Designing a nanobody against ArsD

The target was the arsenical resistance operon trans-acting repressor ArsD from Eubacterium, with this sequence: MKDETKFEIYEPARMTNEQKEQLRKITPLLDALIERDYSISIFNFATDEEEFLDHPIIGQALIMEGEGLLPITLINGEVKRMGTFPNNAEIGEWLQLNSEELLDILKVFREESGVGCSCGTCC

The starting nanobody, numbered sequentially rather than by an antibody scheme, was: QVQLQESGGGLVQAGGSLRLSCAASGTTIRGNSMGWYRQAPGKERELVAGITSDGSTNYADSVKGRFTISRDNAKNTVYLQMNSLKPEDTAVYYCAVLLWGSPSERILPLYWGQGTQVTVSS

The predicted pose of the binder on its target:
Amino acid sequence: MKDETKFEIYEPARMTNEQKEQLRKITPLLDALIERDYSISIFNFATDEEEFLDHPIIGQALIMEGEGLLPITLINGEVKRMGTFPNNAEIGEWLQLNSEELLDILKVFREESGVGCSCGTCC
Amino acid sequence: QVQLQESGGGLVQAGGSLRLSCAASGTTIRGNSMGWYRQAPGKERELVAGITSDGSTNYADSVKGRFTISRDNAKNTVYLQMNSLKPEDTAVYYCAVLLWGSPSERILPLYWGQGTQVTVSS
Repeated sequence: MKDETKFEIYEPARMTNEQKEQLRKITPLLDALIERDYSISIFNFATDEEEFLDHPIIGQALIMEGEGLLPITLINGEVKRMGTFPNNAEIGEWLQLNSEELLDILKVFREESGVGCSCGTCC
Repeated sequence: QVQLQESGGGLVQAGGSLRLSCAASGTTIRGNSMGWYRQAPGKERELVAGITSDGSTNYADSVKGRFTISRDNAKNTVYLQMNSLKPEDTAVYYCAVLLWGSPSERILPLYWGQGTQVTVSS
């Protein structure tokens, strides 16, 4: 049974190019964790407005600063990061994955995606 | 609905002590940073002390060594112990729920209490 640690990200409706690149780098890990039944919730203000507005902390942050503090990441309801997305190492730390588990998850994800980077040219 | 209620203010002689309390309802303080601000007449409200969810603290230079912020998550309450009080500490003191997270250095008060008056006579 997987740890019941709840990982939540509240994303801005519109992302900067930097934020999009940050999200792109962690999406493979997040997808792999979701596949393995980790508690991962990703809310976007454009599609999940009610989840933002009904949240006592996120909702008030929106009232005060608009989307300027997003993305905000919570672990078991505690704010851990705001303004930027976490990286893979932080996600692994907060979800208590050891380095071997993290690498195994990322290797399996790449193999399932068919990217295969054993070649000399990197696919 | 998030509500914060301060208590413990009053009139005290210079050199004296007071302990302020802030009871929260409508949210738990366990996962939130909390803080105390103060506002003297004609001045801007300023952060006096902050405490993160994991217990790390931050103090304004003017109160370091004299004031101590603490939290009791089970009672959903934050405290400010004020020692060696000076007339310059005279202000309305406000409890706040703070948004305070990595990597942001910004501390944003999200909710405020009604305030409690502290008056330090010379």

All structures and binding effects described here were predicted by computation, and none was measured.

Variant 1. Methionine was put in place of Pro109, a residue of the nanobody's CDR3 loop that only grazed the target's Met64. Checked in silico, it looked like a binder downgrade. No reliable binding pose emerged, and the starting sequence remained the working design. Proline restricts the backbone, so it may have contributed more by shaping the loop than by touching ArsD.

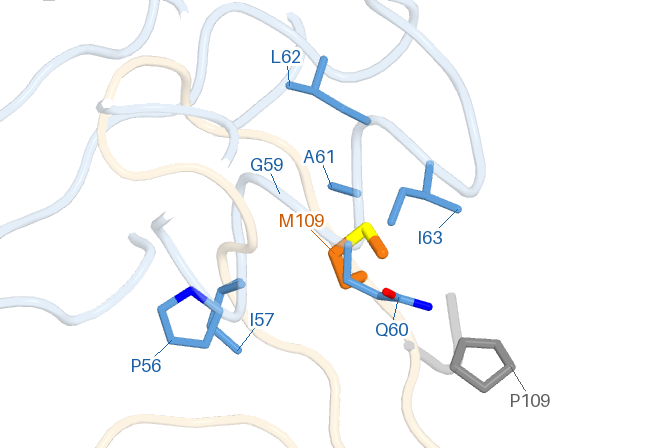
Methionine (orange) in place of Pro109 (gray), overlaid on the earlier pose, with target residues including Ile57, Gln60 and Ala61 in blue. The close-ups each come from a single predicted structure, whose polar contacts are dashed; the description keeps to bonds found in a majority of the models.

Variant 2. Glutamine went in place of CDR3's Leu108, which rested against the target's Met64. The prediction: a much worse binder. The model could not place the variant with confidence, and it was dropped. A polar amide was probably a poor partner for the nonpolar methionine side chain.

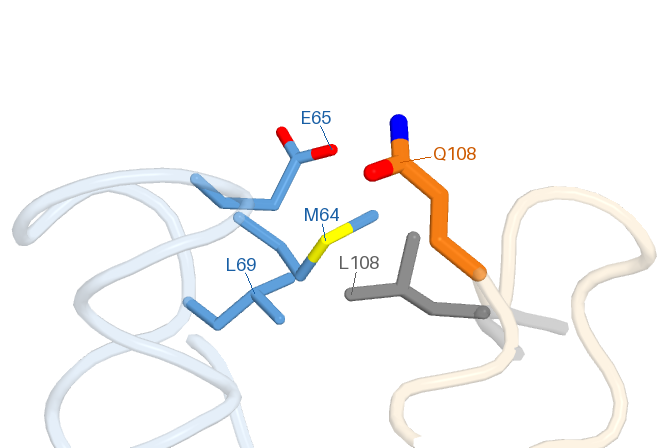
Glutamine in place of Leu108, overlaid on the earlier pose beside target Met64, Glu65 and Leu69.

Variant 3. Binding was evaluated for glycine in place of Asp54, a CDR2 residue with no lasting target contact. The change badly hurt predicted binding, left the pose uncertain and was discarded. The contacts did not explain this, although glycine may have loosened the loop beside the nanobody's Ser53, which hydrogen-bonded to target Glu78.

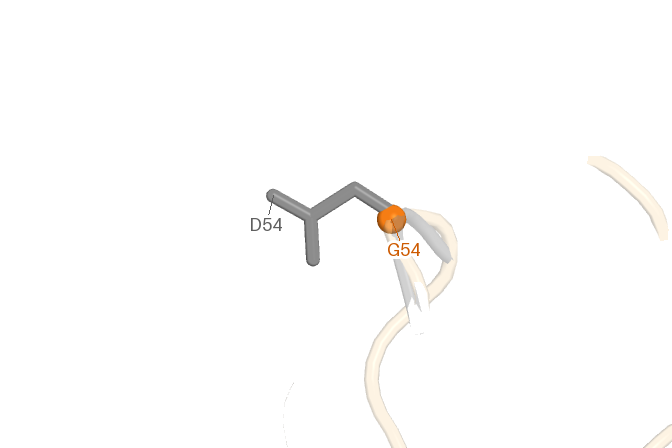
Glycine in place of Asp54, overlaid on the earlier pose, with no target residue near enough to draw.

Variant 4. Leu99 of CDR3 lay against Val79 and Met82 on a strand of the target. Once methionine was in its place, affinity was expected to be much lower. No dependable pose was found, and leucine stayed. Both residues are hydrophobic, which suggested that the site needed leucine's branched shape as well as its nonpolar character.

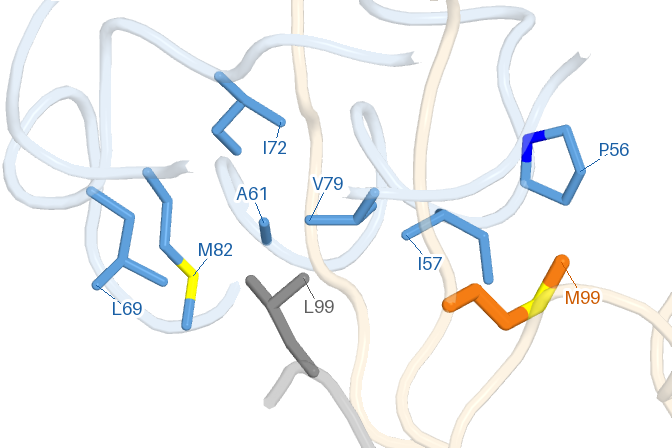
Methionine in place of Leu99, overlaid on the earlier pose among target residues including Ile57, Val79 and Met82.

Variant 5. This variant had glycine in place of Ser53, phenylalanine in place of Leu99, asparagine in place of Gly101 and tryptophan in place of Leu110. On the target, Ser53 had hydrogen-bonded to Glu78, Leu99 had met Val79 and Met82, and Gly101 had brushed Met82. Leu110 had lain against Ile57 and Gln60, with a backbone hydrogen bond to the latter. Predicted binding worsened, no clear pose remained, and the set was rejected. The missing hydroxyl or crowding by the aromatic rings might have been responsible, but the effects could not be separated.

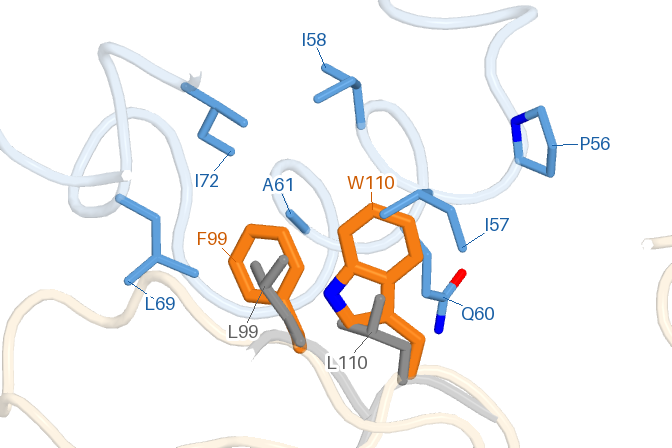
Phenylalanine in place of Leu99 and tryptophan in place of Leu110, overlaid on the earlier pose near target Ile57, Gln60 and Ala61.

Variant 6. Ser104 in CDR3 made only slight contact with the target's Met82. Introducing glutamine in its place gave a decline in computed binding. The pose became uncertain, and serine was retained. So faint a contact explained little, though the longer side chain may have been harder to accommodate.

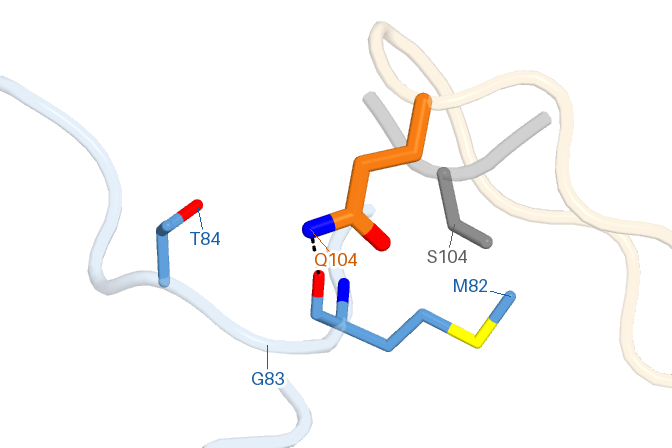
Glutamine in place of Ser104, near target Met82, Gly83 and Thr84.

Variant 7. Glutamate was put in place of both Asn32 (CDR1) and Leu99, glycine in place of Pro103, and isoleucine in place of Leu108. On the target, Asn32 had touched Ile57, Leu99 had touched Val79 and Met82, Pro103 had met Arg81, and Leu108 had met Met64. In silico, the combination looked like a severe downgrade. It yielded no trustworthy pose and was set aside. Placing charges against hydrophobic residues was a plausible cause, although no change was isolated.

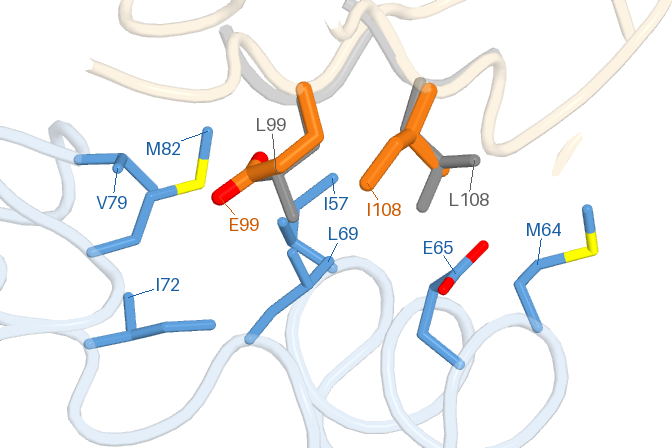
Isoleucine in place of Leu108 and glutamate in place of Leu99, overlaid on the earlier pose near target Met64, Leu69, Val79 and Met82.

Variant 8. CDR1 received leucine in place of Ile29 and isoleucine in place of Gly31, while CDR3 received proline in place of Gly101 and valine in place of Leu108. Ile29 had made no steady contact, Gly31 had skimmed target Gly77, Glu78 and Val79, Gly101 had brushed Met82, and Leu108 had rested on Met64. The prediction: a far better binder, which became the working design. Ile31 now packed against target Gly77 and Glu78, Pro101 against Val79, Lys80 and Met82, and Val108 against Leu69, while Leu29 had no steady partner. The nanobody lost the contacts of Asn32 with Ile57 and Pro103 with Arg81, along with a backbone hydrogen bond from Ser102 to Met82. Replacing glycines plausibly added packing surface and stiffened the loops, but the credit belonged to the set as a whole.

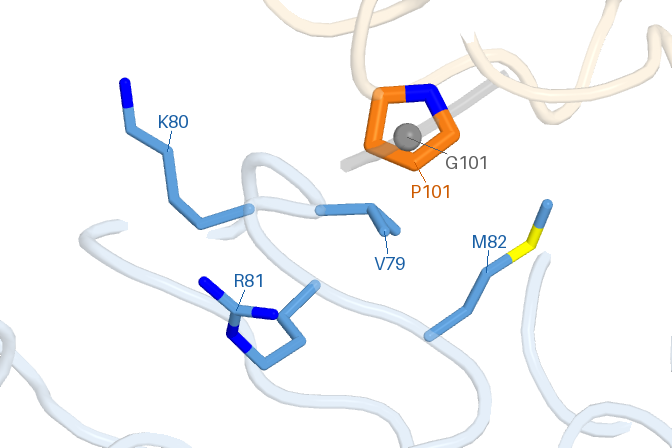
Proline in place of Gly101, beside target Val79, Lys80, Arg81 and Met82.

Variant 9. Binding was evaluated for arginine in place of Tyr111, a CDR3 residue that packed against target Pro56 and Gln60 and hydrogen-bonded to the Pro56 backbone. The change greatly hurt modelled binding. No convincing pose was obtained, and tyrosine was kept. Arginine can donate hydrogen bonds, but its flexible, charged side chain probably could not reproduce the ring's fit against the helix.

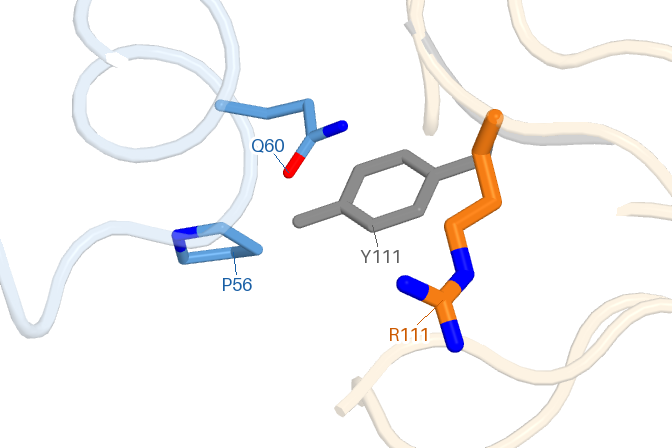
Arginine in place of Tyr111, overlaid on the earlier pose beside target Pro56 and Gln60.

Variant 10. Val97, at the base of CDR3, just reached the target's Ile57. With leucine in its place, affinity was expected to be higher, and the change joined the working design. Leu97 still touched Ile57 only lightly, so the contacts did not account for the gain. The larger side chain may have supported the loop better.

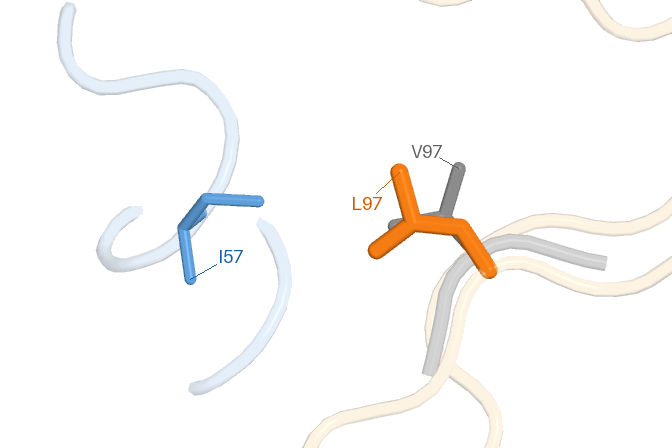
Leucine in place of Val97, beside target Ile57.

Variant 11. The next change was threonine in place of Ser104, which by now had no steady target contact. Predicted binding held about level, and the working design kept serine. Thr104 found no partner either, although the nanobody's Leu97 settled against target Ile57. A similar small hydroxyl residue thus seemed acceptable where glutamine, in an earlier background, had not been.

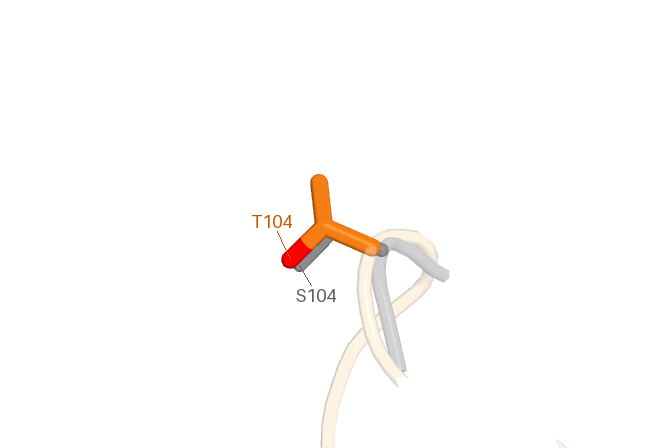
Threonine in place of Ser104, with no target residue close enough to be shown.

Variant 12. Glu105 of CDR3 lightly touched the target's Met82. Introducing tyrosine in its place produced a steep decline in predicted binding, and it was not carried forward. Tyr105 made no lasting contact with ArsD. Losing so slight a contact hardly explained the result, but glutamate may have favored a useful loop conformation.

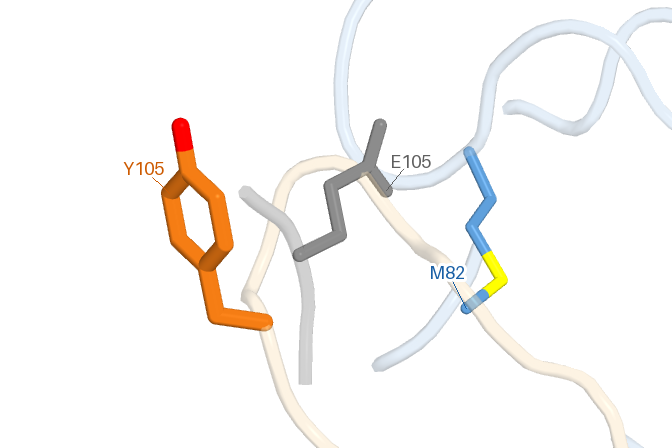
Tyrosine in place of Glu105, near target Met82.

Variant 13. This variant had phenylalanine in place of Ile31, glycine in place of Pro101, leucine in place of Val108 and threonine in place of Pro109. On the target, Ile31 had packed against Gly77 and Glu78, Pro101 along Val79 to Met82, and Val108 against Leu69, while Pro109 had grazed Met64. The computational check showed a major downgrade. The pose was unresolved, and none of the changes was kept. Removing both prolines may have slackened CDR3, though the other changes could also have contributed.

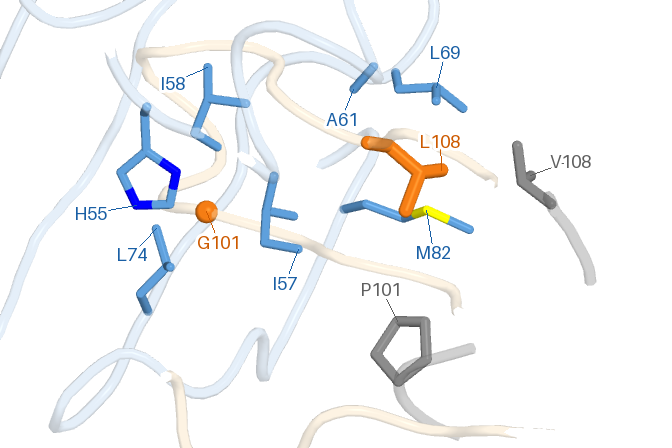
Leucine in place of Val108 and glycine in place of Pro101, overlaid on the earlier pose near target Ile57, Leu69 and Met82.

Variant 14. Glutamine was tried in place of Tyr111, which still lay against target Pro56 and Gln60 and bonded to the Pro56 backbone. The prediction: a far worse binder. It lacked a well-defined pose and was dropped. As with arginine, the ability to donate a hydrogen bond appeared insufficient without tyrosine's shape and reach.

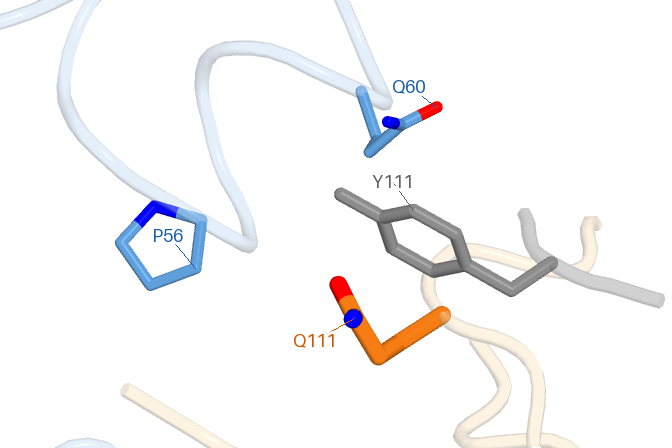
Glutamine in place of Tyr111, beside target Pro56 and Gln60.

Variant 15. Binding was evaluated for leucine in place of Glu105, serine in place of Arg106, and phenylalanine in place of both Leu110 and Tyr111. On the target, Glu105 had brushed Met82, Arg106 had formed a salt bridge with Glu65, Leu110 had engaged Ile57, Gln60 and Ala61, and Tyr111 had engaged Pro56 and Gln60. Together the changes sharply hurt predicted binding, gave no reliable pose and were rejected. Losing arginine's charge and tyrosine's hydroxyl offered a likely explanation, but neither loss was tested alone here.

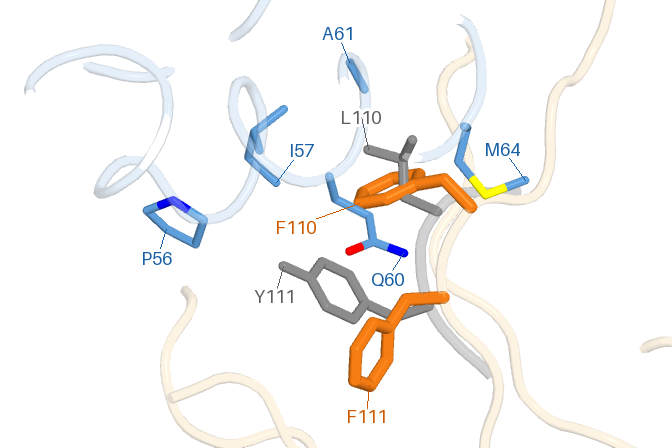
Phenylalanine in place of Leu110 and Tyr111, overlaid on the earlier pose near target Pro56, Ile57, Gln60 and Ala61.

Variant 16. The nanobody's Pro101 lay along target Val79, Lys80, Arg81 and Met82. With leucine in its place, computed affinity was much lower. The model settled on no clear pose, and proline stayed. Hydrophobicity alone was apparently not enough, and proline's compact ring and constrained backbone probably suited this strand.

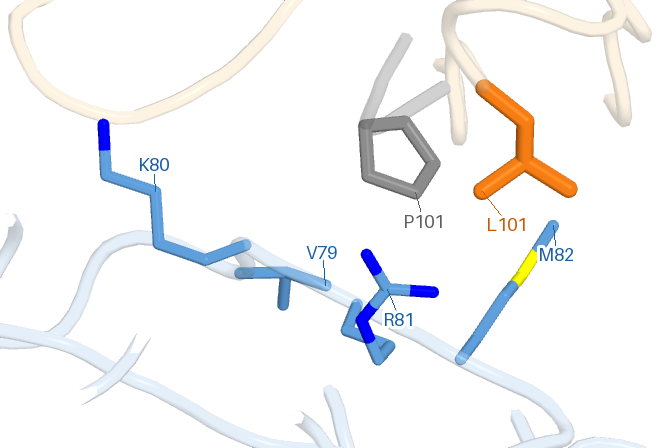
Leucine in place of Pro101, overlaid on the earlier pose beside target Val79, Lys80, Arg81 and Met82.

Variant 17. Glycine was put in place of Pro103, a CDR3 residue that no longer had a steady target contact. Predicted binding improved, and the change entered the working design. Gly103 made no steady contact either, so any benefit was presumably indirect, perhaps from letting the loop relax. The same change had appeared in variant 7, but among other changes and when Pro103 still touched target Arg81.

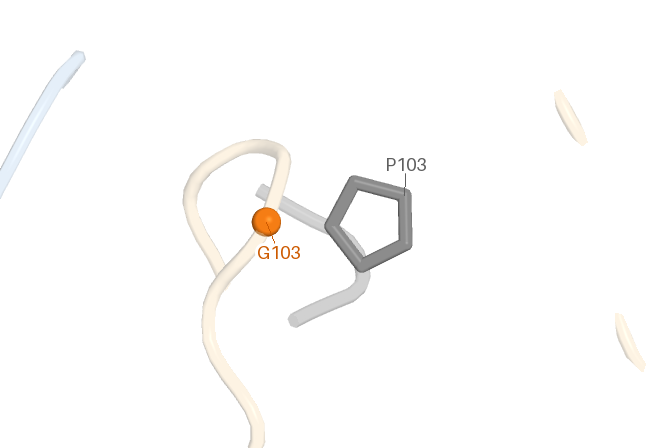
Glycine in place of Pro103, with the previous binder overlaid on the new pose and no target residue near enough to draw.

Variant 17 was the best design overall, with a confidently modelled interface and far better predicted binding than the start. It carried Leu29, Ile31, Leu97, Pro101, Gly103 and Val108, and its sequence was: QVQLQESGGGLVQAGGSLRLSCAASGTTLRINSMGWYRQAPGKERELVAGITSDGSTNYADSVKGRFTISRDNAKNTVYLQMNSLKPEDTAVYYCALLLWPSGSERIVPLYWGQGTQVTVSS

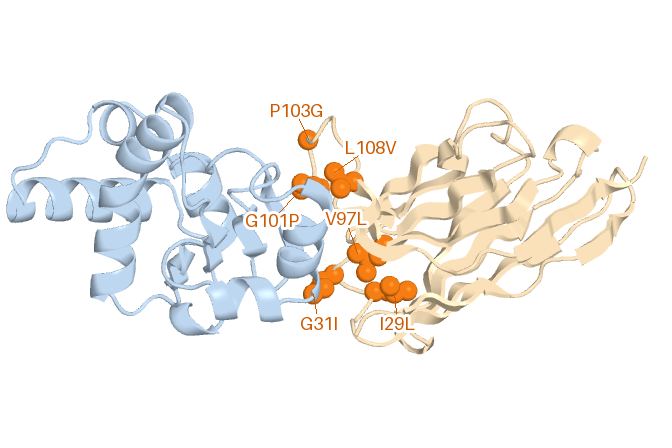
The final complex, with the target in pale blue, the nanobody in pale orange and side chains that differ from the start as orange spheres.

The predictions favored a binder that covered two parts of ArsD. Along target Gly77 to Met82, they favored the nanobody's hydrophobic Ile31, branched Leu99 and rigid Pro101, with the small, polar Ser53 bonding to Glu78. Around the helical surface, they favored Leu110 against target Ile57, Gln60 and Ala61, the ring and hydroxyl of Tyr111 at Pro56 and Gln60, positively charged Arg106 opposite Glu65, and nonpolar Val108 against nearby Leu69. Support was firmest for positions 99, 101 and 111, where single changes tested the final residue directly.

Away from the main contacts, the models preferred leucine at nanobody position 97 and glycine at 103, and argued for keeping Asp54, Glu105, Pro109 and a small residue at 104. They disfavored a polar side chain at 108, flexible polar substitutes for Tyr111, and even hydrophobic replacements that altered the shape of Leu99 or Pro101.